Scientist: The target is a Toprim domain-containing protein from Trebonia kvetii: MPTRIYNPMAFEAAEKLGYIGISEGEFDAVILTTECGIPTVGVPGVDTWAKHKEWRLLFDGFESVLIFRDQDEPGLKLAQRIMSDVNNARVVNLPGKDPNETFLKHGREAIRHAAGL

The starting minibinder is: MRTRRERRQRRAARMIRQILLRALYAAENPEDEEEIEEIIELLLKELSKVDPKVSDEVRAELEKVFAALLKKFLKKERRKKKKKKKR

Co-folded model of the target and the binder:
């Protein structure tokens, strides 16, 4: 199992659904996957993503690649790089600051609605 | 409804993803000899199918993963041969 991609078991579930989430950390990936029904993997920051050009192949073939970015400058840079490298990738605009807060305050359907699901 | 071309592209992407995930796992965890041998065979098969129009950078990265995996496998086999002779 790659040490820098978190929750990689989510790829199998995502293949059946046709969409996959990307978060920057493991906790949001687990929350999205287990509590929100959005299979999500966690990737490290933009520098690590850029060094591993083969990772873009992992996200080919999905109808949607849903980016749950951190609300800071490194998170924006990572999201922009992923959208440049991966087809059908877009940022999900959450009503909270991150998936965990949005889940606790607004519930899973708010996250799913924001993701277009 | 997806077209026939889109369905074939999605199946190919799934196969490449599965092999890449296994190769990345094996490169980080080289103790599983049977998995290493199986992944090497799968990588050789899929590398032979790589579209020449795929980015040279992506192809080069796949070949680096394969080379690293093969190097770890050969090093492990040399250590096992030494342990047998010692006993």
């Amino acid at each position: 199992m790659p040490t820098r991609i978190y929750n990689p078991m989510a790829f199998e579930a995502a293949e059946k659904l046709g969409y996959i989430g990307i978060s920057e950390g493991e906790f949001d990936a687990v929350i999205l996957t287990t509590e929100c029904g959005i299979p999500t993997v966690g990737v490290p920051g933009v520098d690590t993503w850029a060094k591993h050009k083969e990772w873009r192949l992992l996200f080919d073939g999905f109808e949607s690649v849903l980016i749950f970015r951190d609300q800071d400058e490194p998170g924006l840079k990572l999201a922009q790089r992923i959208m440049s490298d991966v087809n059908n990738a877009r940022v999900v605009n959450l009503p909270g600051k991150d998936p965990n807060e949005t889940f606790l305050k607004h519930g899973r359907e708010a996250i799913r609605h924001a993701a277009g699901l | 409804m997806r077209t026939r071309r889109e369905r074939r592209q999605r199946r190919a992407a799934r196969m490449i993803r599965q092999i890449l995930l296994r190769a990345l796992y094996a490169a980080e965890n080289p103790e599983d000899e049977e998995e290493i041998e199986e992944i090497i065979e799968l990588l050789l098969k899929e590398l032979s199918k790589v579209d020449p129009k795929v980015s040279d950078e992506v192809r080069a990265e796949l070949e680096k993963v394969f080379a690293a995996l093969l190097k770890k496998f050969l090093k492990k086999e040399r250590r096992k041969k030494k342990k047998k002779k010692k006993r």

Colleague: Every structure and outcome here is a computed prediction, not a laboratory measurement.

Scientist: What about Arg2Met, Leu24Val and Glu57Ala in the binder? Arg2 pairs with target Glu63, Leu24 touches target Pro2, and Glu57 has no stable partner.

Colleague: The modelled interface deteriorates sharply, leaving no reliable placement. Losing the Arg2 salt bridge may contribute, but the replacements cannot be separated. The starting sequence remains the working design.

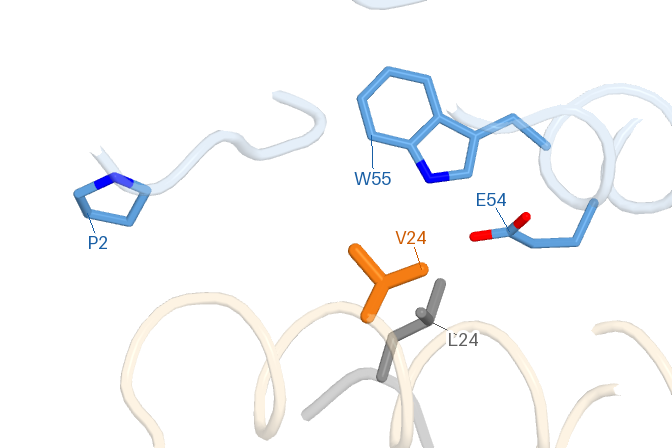
Leu24Val near target Pro2, Glu54 and Trp55, with the old side chain gray, the new orange and target residues blue. Here and below, any dashes link polar atoms that lie close in one sampled model; some don't hold up in repeat predictions, and the text doesn't count them.

Scientist: And Arg17Gln, Asn29Asp and Glu57Arg? Only Arg17 has steady contacts, touching target Phe11, Leu58 and Phe62, pairing with Glu15 and hydrogen-bonding to the Leu58 and Asp60 backbone.

Colleague: A severe deterioration follows, and the binder's position becomes uncertain. Shorter, neutral glutamine probably cannot sustain that network.

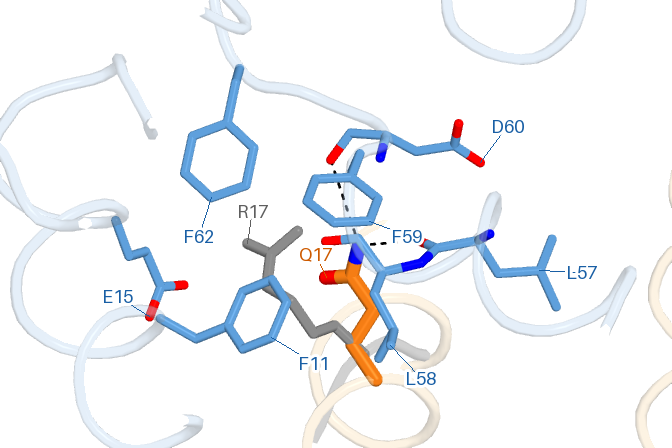
Arg17Gln among target Phe11, Glu15, Leu58, Asp60 and Phe62.

Scientist: Take Arg10Leu with Glu61Leu. Arg10 hydrogen-bonds to target Gly61's backbone, while binder Glu61 grazes target Lys53 and Glu54.

Colleague: The modelled interface improves, making this the working design. Leu10 still touches target Gly61, and Leu61 rests against target Lys53, Glu54 and Leu57. Nonpolar packing there may suit better than an acid beside Glu54, though either replacement could be responsible.

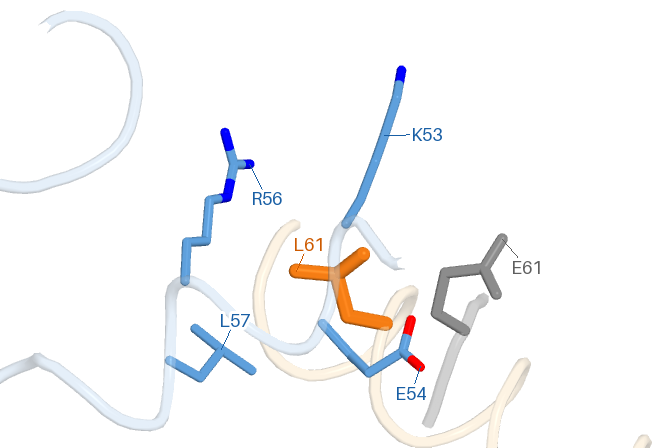
Glu61Leu beside target Lys53, Glu54 and Leu57.

Scientist: What of Leu24Gly, Glu28Gln and Val65Ala? Leu24 now brushes target Ile5, Trp55 and Leu58, Glu28 pairs with target Arg4, and Val65 contacts target Glu54.

Colleague: The modelled interface holds about level, so the working design stays. Gly24 and Ala65 make little or no contact, but Gln28 touches target Pro2 and hydrogen-bonds to Thr3's backbone, perhaps compensating.

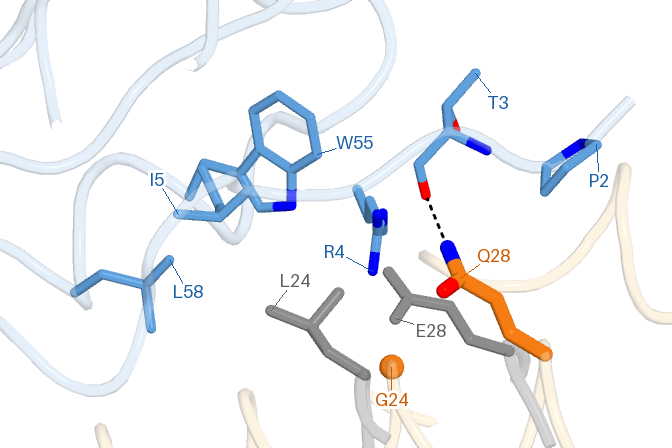
Glu28Gln and Leu24Gly near target Pro2, Thr3, Arg4 and Ile5.

Scientist: Suppose we make Leu20Asp, Glu28Ile and Leu61Phe. Leu20 lies against target Glu54, Leu57 and Leu58, Glu28 against Arg4, and Leu61 against Lys53, Glu54 and Leu57.

Colleague: The modelled interface deteriorates badly, with no dependable arrangement. A plausible cause is placing aspartate's charge against two leucines and an acid.

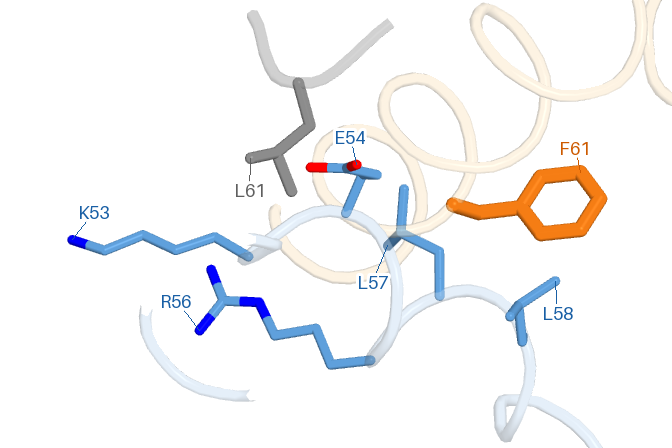
Leu61Phe, overlaid on the earlier pose, near target Lys53, Glu54 and Leu57.

Scientist: And Leu20Val, Glu28Tyr and Leu61Gln, replacing those same contacts?

Colleague: Here the deterioration is large. Val20 and Gln61 keep their predecessors' partners, and Tyr28 hydrogen-bonds to the target backbone from Thr3 to Ile5. Binder Lys64 loses a hydrogen bond to target Lys51, but the contacts hardly explain such a drop.

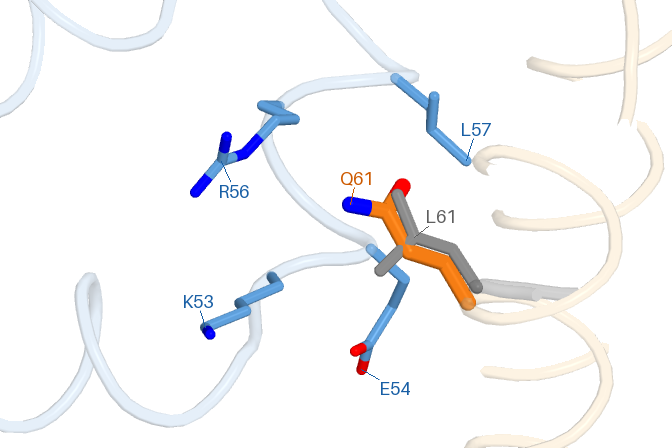
Leu61Gln beside target Lys53, Glu54 and Leu57.

Scientist: How about Leu20Phe, Leu24Val and Glu57Asp? Both leucines meet target Leu58, Leu24 only faintly, and Glu57 now pairs with target Arg56.

Colleague: The modelled interface deteriorates greatly. Asp57 keeps the salt bridge, but the binder shifts: Phe20 reaches target Ile5, Phe11 and Leu58, Val24 grazes Pro8, and binder Leu21 leaves Phe11 and Leu58. The ring may be too bulky for the original fit.

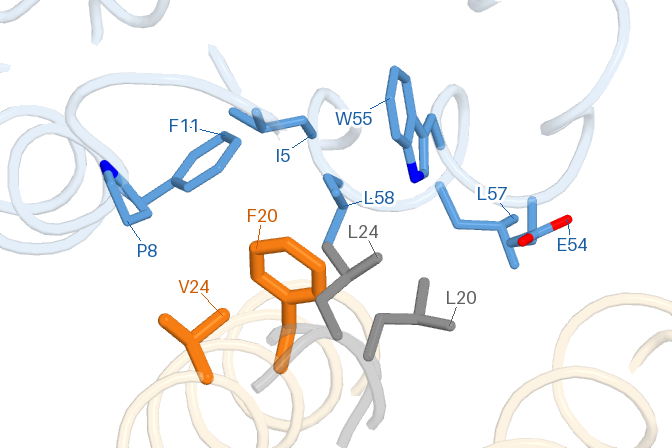
Leu20Phe and Leu24Val near target Ile5, Pro8, Phe11 and Leu58.

Scientist: Consider Arg14Glu, Ile16Trp and Glu28Asp. Arg14 hydrogen-bonds to target Glu15's backbone, Ile16 touches target Leu57, and Glu28 pairs with Arg4.

Colleague: It deteriorates steeply, and no convincing complex emerges. Glu14 could repel target Glu15, and tryptophan could crowd Leu57.

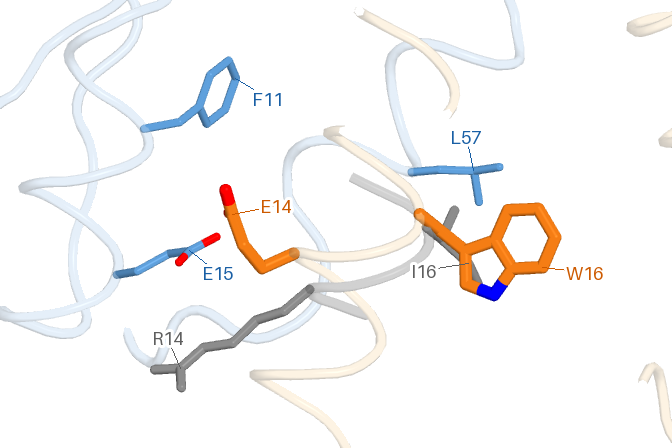
Arg14Glu and Ile16Trp, overlaid on the earlier pose, near target Phe11, Glu15 and Leu57.

Scientist: What about Arg14His, Glu28Lys and Val65Asn, whose original residues contact target Glu15, Arg4 and Glu54, respectively?

Colleague: The modelled interface deteriorates. His14 and Asn65 retain their partners, but Lys28 puts positive charge beside target Arg4, probably turning attraction into repulsion. Binder Glu57 also loses its salt bridge.

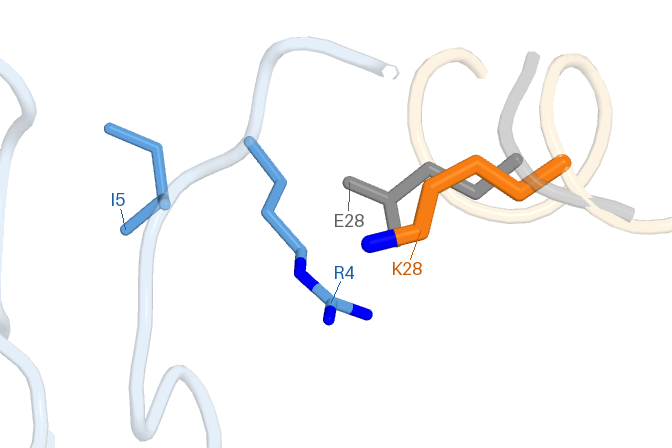
Glu28Lys near target Arg4 and Ile5.

Scientist: And just Leu20Val with Glu28Tyr? Leu20 covers target Glu54, Leu57 and Leu58, and Glu28 pairs with Arg4.

Colleague: The modelled interface deteriorates here too. Val20 misses target Glu54, and Tyr28 touches Arg4 without a salt bridge. The drop is smaller than with Leu61Gln included, suggesting that leucine suits binder position 61 better than glutamine.

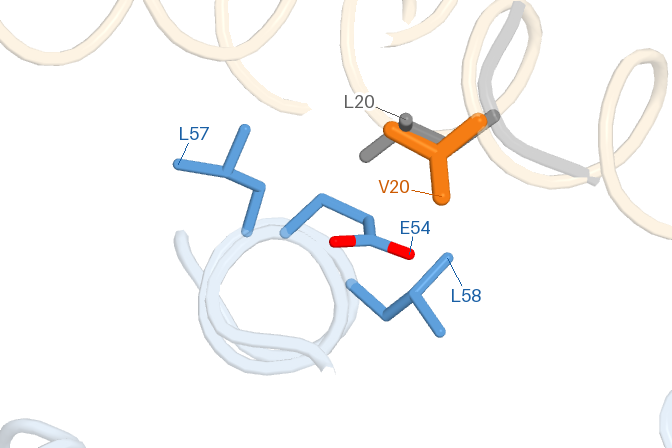
Leu20Val facing target Glu54, Leu57 and Leu58.

Scientist: Take Ile16Ser, Arg17Tyr and Leu61Phe. Ile16 and Leu61 both touch target Leu57, and Arg17 holds its network around target Glu15.

Colleague: The deterioration is severe, with no trustworthy binding position. Tyrosine cannot reproduce arginine's salt bridge, and serine offers little nonpolar surface, so several losses may combine.

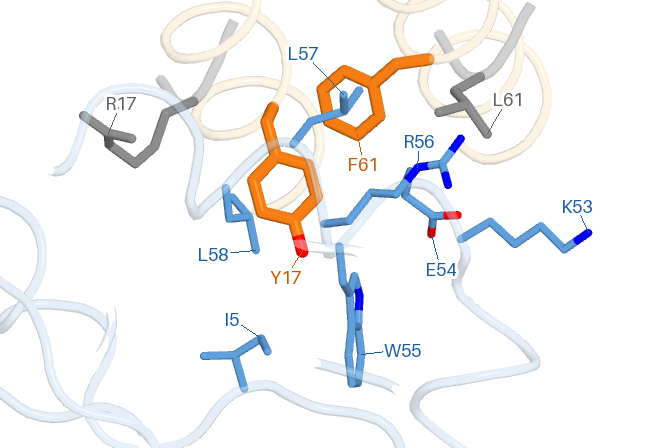
Arg17Tyr and Leu61Phe, overlaid on the earlier pose, near target Glu54, Leu57 and Leu58.

Scientist: What happens with Ala13Gly and Gln18Leu? Ala13 sits against target Asp60, and Gln18 skims target Glu15.

Colleague: The modelled interface deteriorates drastically, and the binder finds no clear seat. Glycine may loosen the first helix and remove a snug contact, though leucine beside an acid could also matter.

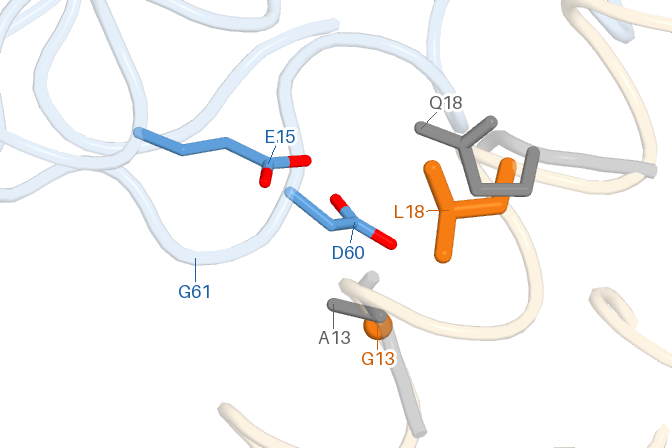
Ala13Gly and Gln18Leu near target Glu15, Asp60 and Gly61.

Scientist: And Leu24Met, Glu28Tyr and Leu44Asp? Leu24 brushes target Ile5, Trp55 and Leu58, Glu28 pairs with Arg4, and Leu44 has no regular target contact.

Colleague: This time the modelled interface improves, and all three enter the working design. Met24 settles against target Ile5, while Tyr28 lies on Arg4 and hydrogen-bonds to Ile5's backbone. Asp44 makes no steady contact. Methionine's reach and tyrosine's ring may together secure this loop, although no replacement is isolated.

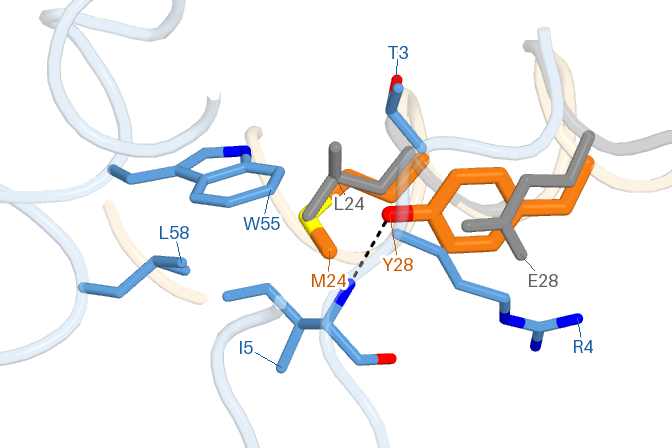
Glu28Tyr and Leu24Met near target Thr3, Arg4 and Ile5.

Scientist: How about Glu57Lys, Leu61Arg and Ala68Lys? Glu57 pairs with target Arg56, Leu61 now only grazes target Lys53, Arg56 and Leu57, and Ala68 has no steady partner.

Colleague: The modelled interface deteriorates heavily. Neither lysine finds a lasting contact, and Arg61 touches target Glu54 but sits close to Arg56. The lost salt bridge and added repulsion are likely contributors.

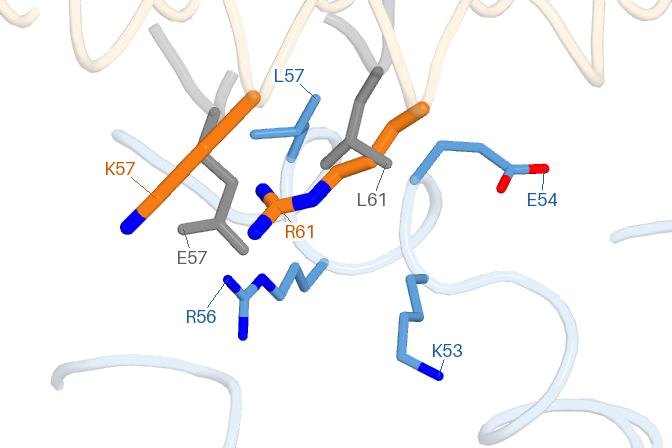
Leu61Arg and Glu57Lys near target Lys53, Glu54, Arg56 and Leu57.

Scientist: What of Gln9Ala with Leu20Val? Gln9 has no consistent contact, while Leu20 spans target Glu54, Leu57 and Leu58.

Colleague: The result is a deterioration. Ala9 gains no partner, and Val20 keeps both leucines but misses Glu54. Every design carrying Val20 has fared worse, suggesting that shorter, beta-branched valine fits less well in this helix.

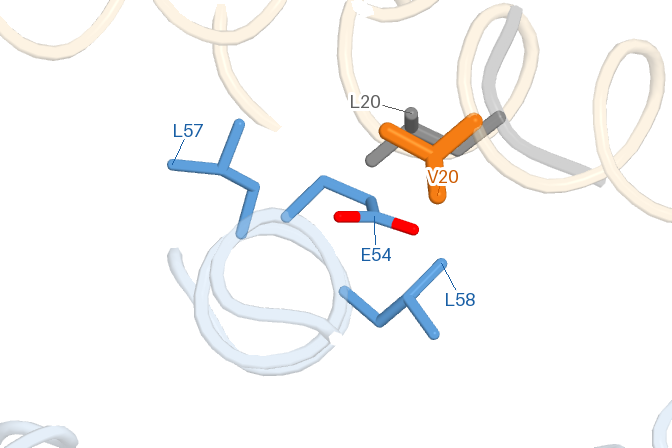
Leu20Val against target Glu54, Leu57 and Leu58.

Scientist: And Glu57Arg with Lys85Arg? Glu57 pairs with target Arg56, and Lys85 has no stable contact.

Colleague: The modelled interface deteriorates. Neither arginine engages the target steadily, and binder Leu20, Met24 and Val58 lose target Glu54, Ile5 and Leu57, respectively, though Met24 gains Trp55. Reversing the charge opposite Arg56 is the likelier cause.

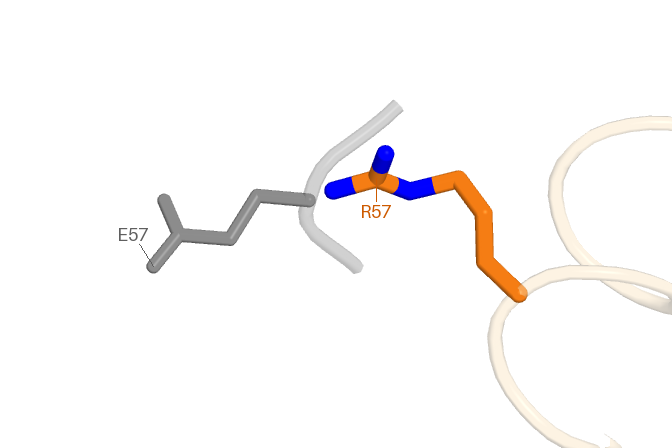
Glu57Arg, with the old binder overlaid on the new pose and no target residue near enough to draw.

Scientist: Which design is best overall?

Colleague: The one carrying Arg10Leu, Leu24Met, Glu28Tyr, Leu44Asp and Glu61Leu, whose modelled interface is confidently placed and greatly improved over the start: MRTRRERRQLRAARMIRQILLRAMYAAYNPEDEEEIEEIIELLDKELSKVDPKVSDEVRALLEKVFAALLKKFLKKERRKKKKKKKR

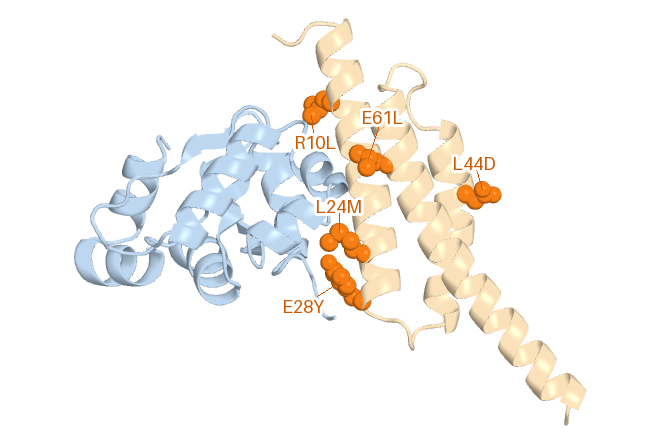
The final complex, target pale blue and binder pale orange, with side chains that differ from the start as orange spheres.

Scientist: So what does this target want?

Colleague: The predictions favor binder Arg17, pairing with target Glu15 and hydrogen-bonding to the backbone, beside nonpolar Ile16, Leu20 and Leu21, which together cover target Phe11, Leu57 and Leu58. They favor keeping binder Ala13 against target Asp60, Arg14 by Glu15, an acid at 57 opposite Arg56, and leucine at 61. Binder Met24 and Tyr28 suit the target's Arg4 and Ile5 loop.

They disfavor positive charge facing target Arg4 or Arg56, an acid facing Glu15, glycine at binder position 13, and a charged, shorter or aromatic residue at 20. Because replacements always come in groups, each preference remains an inference.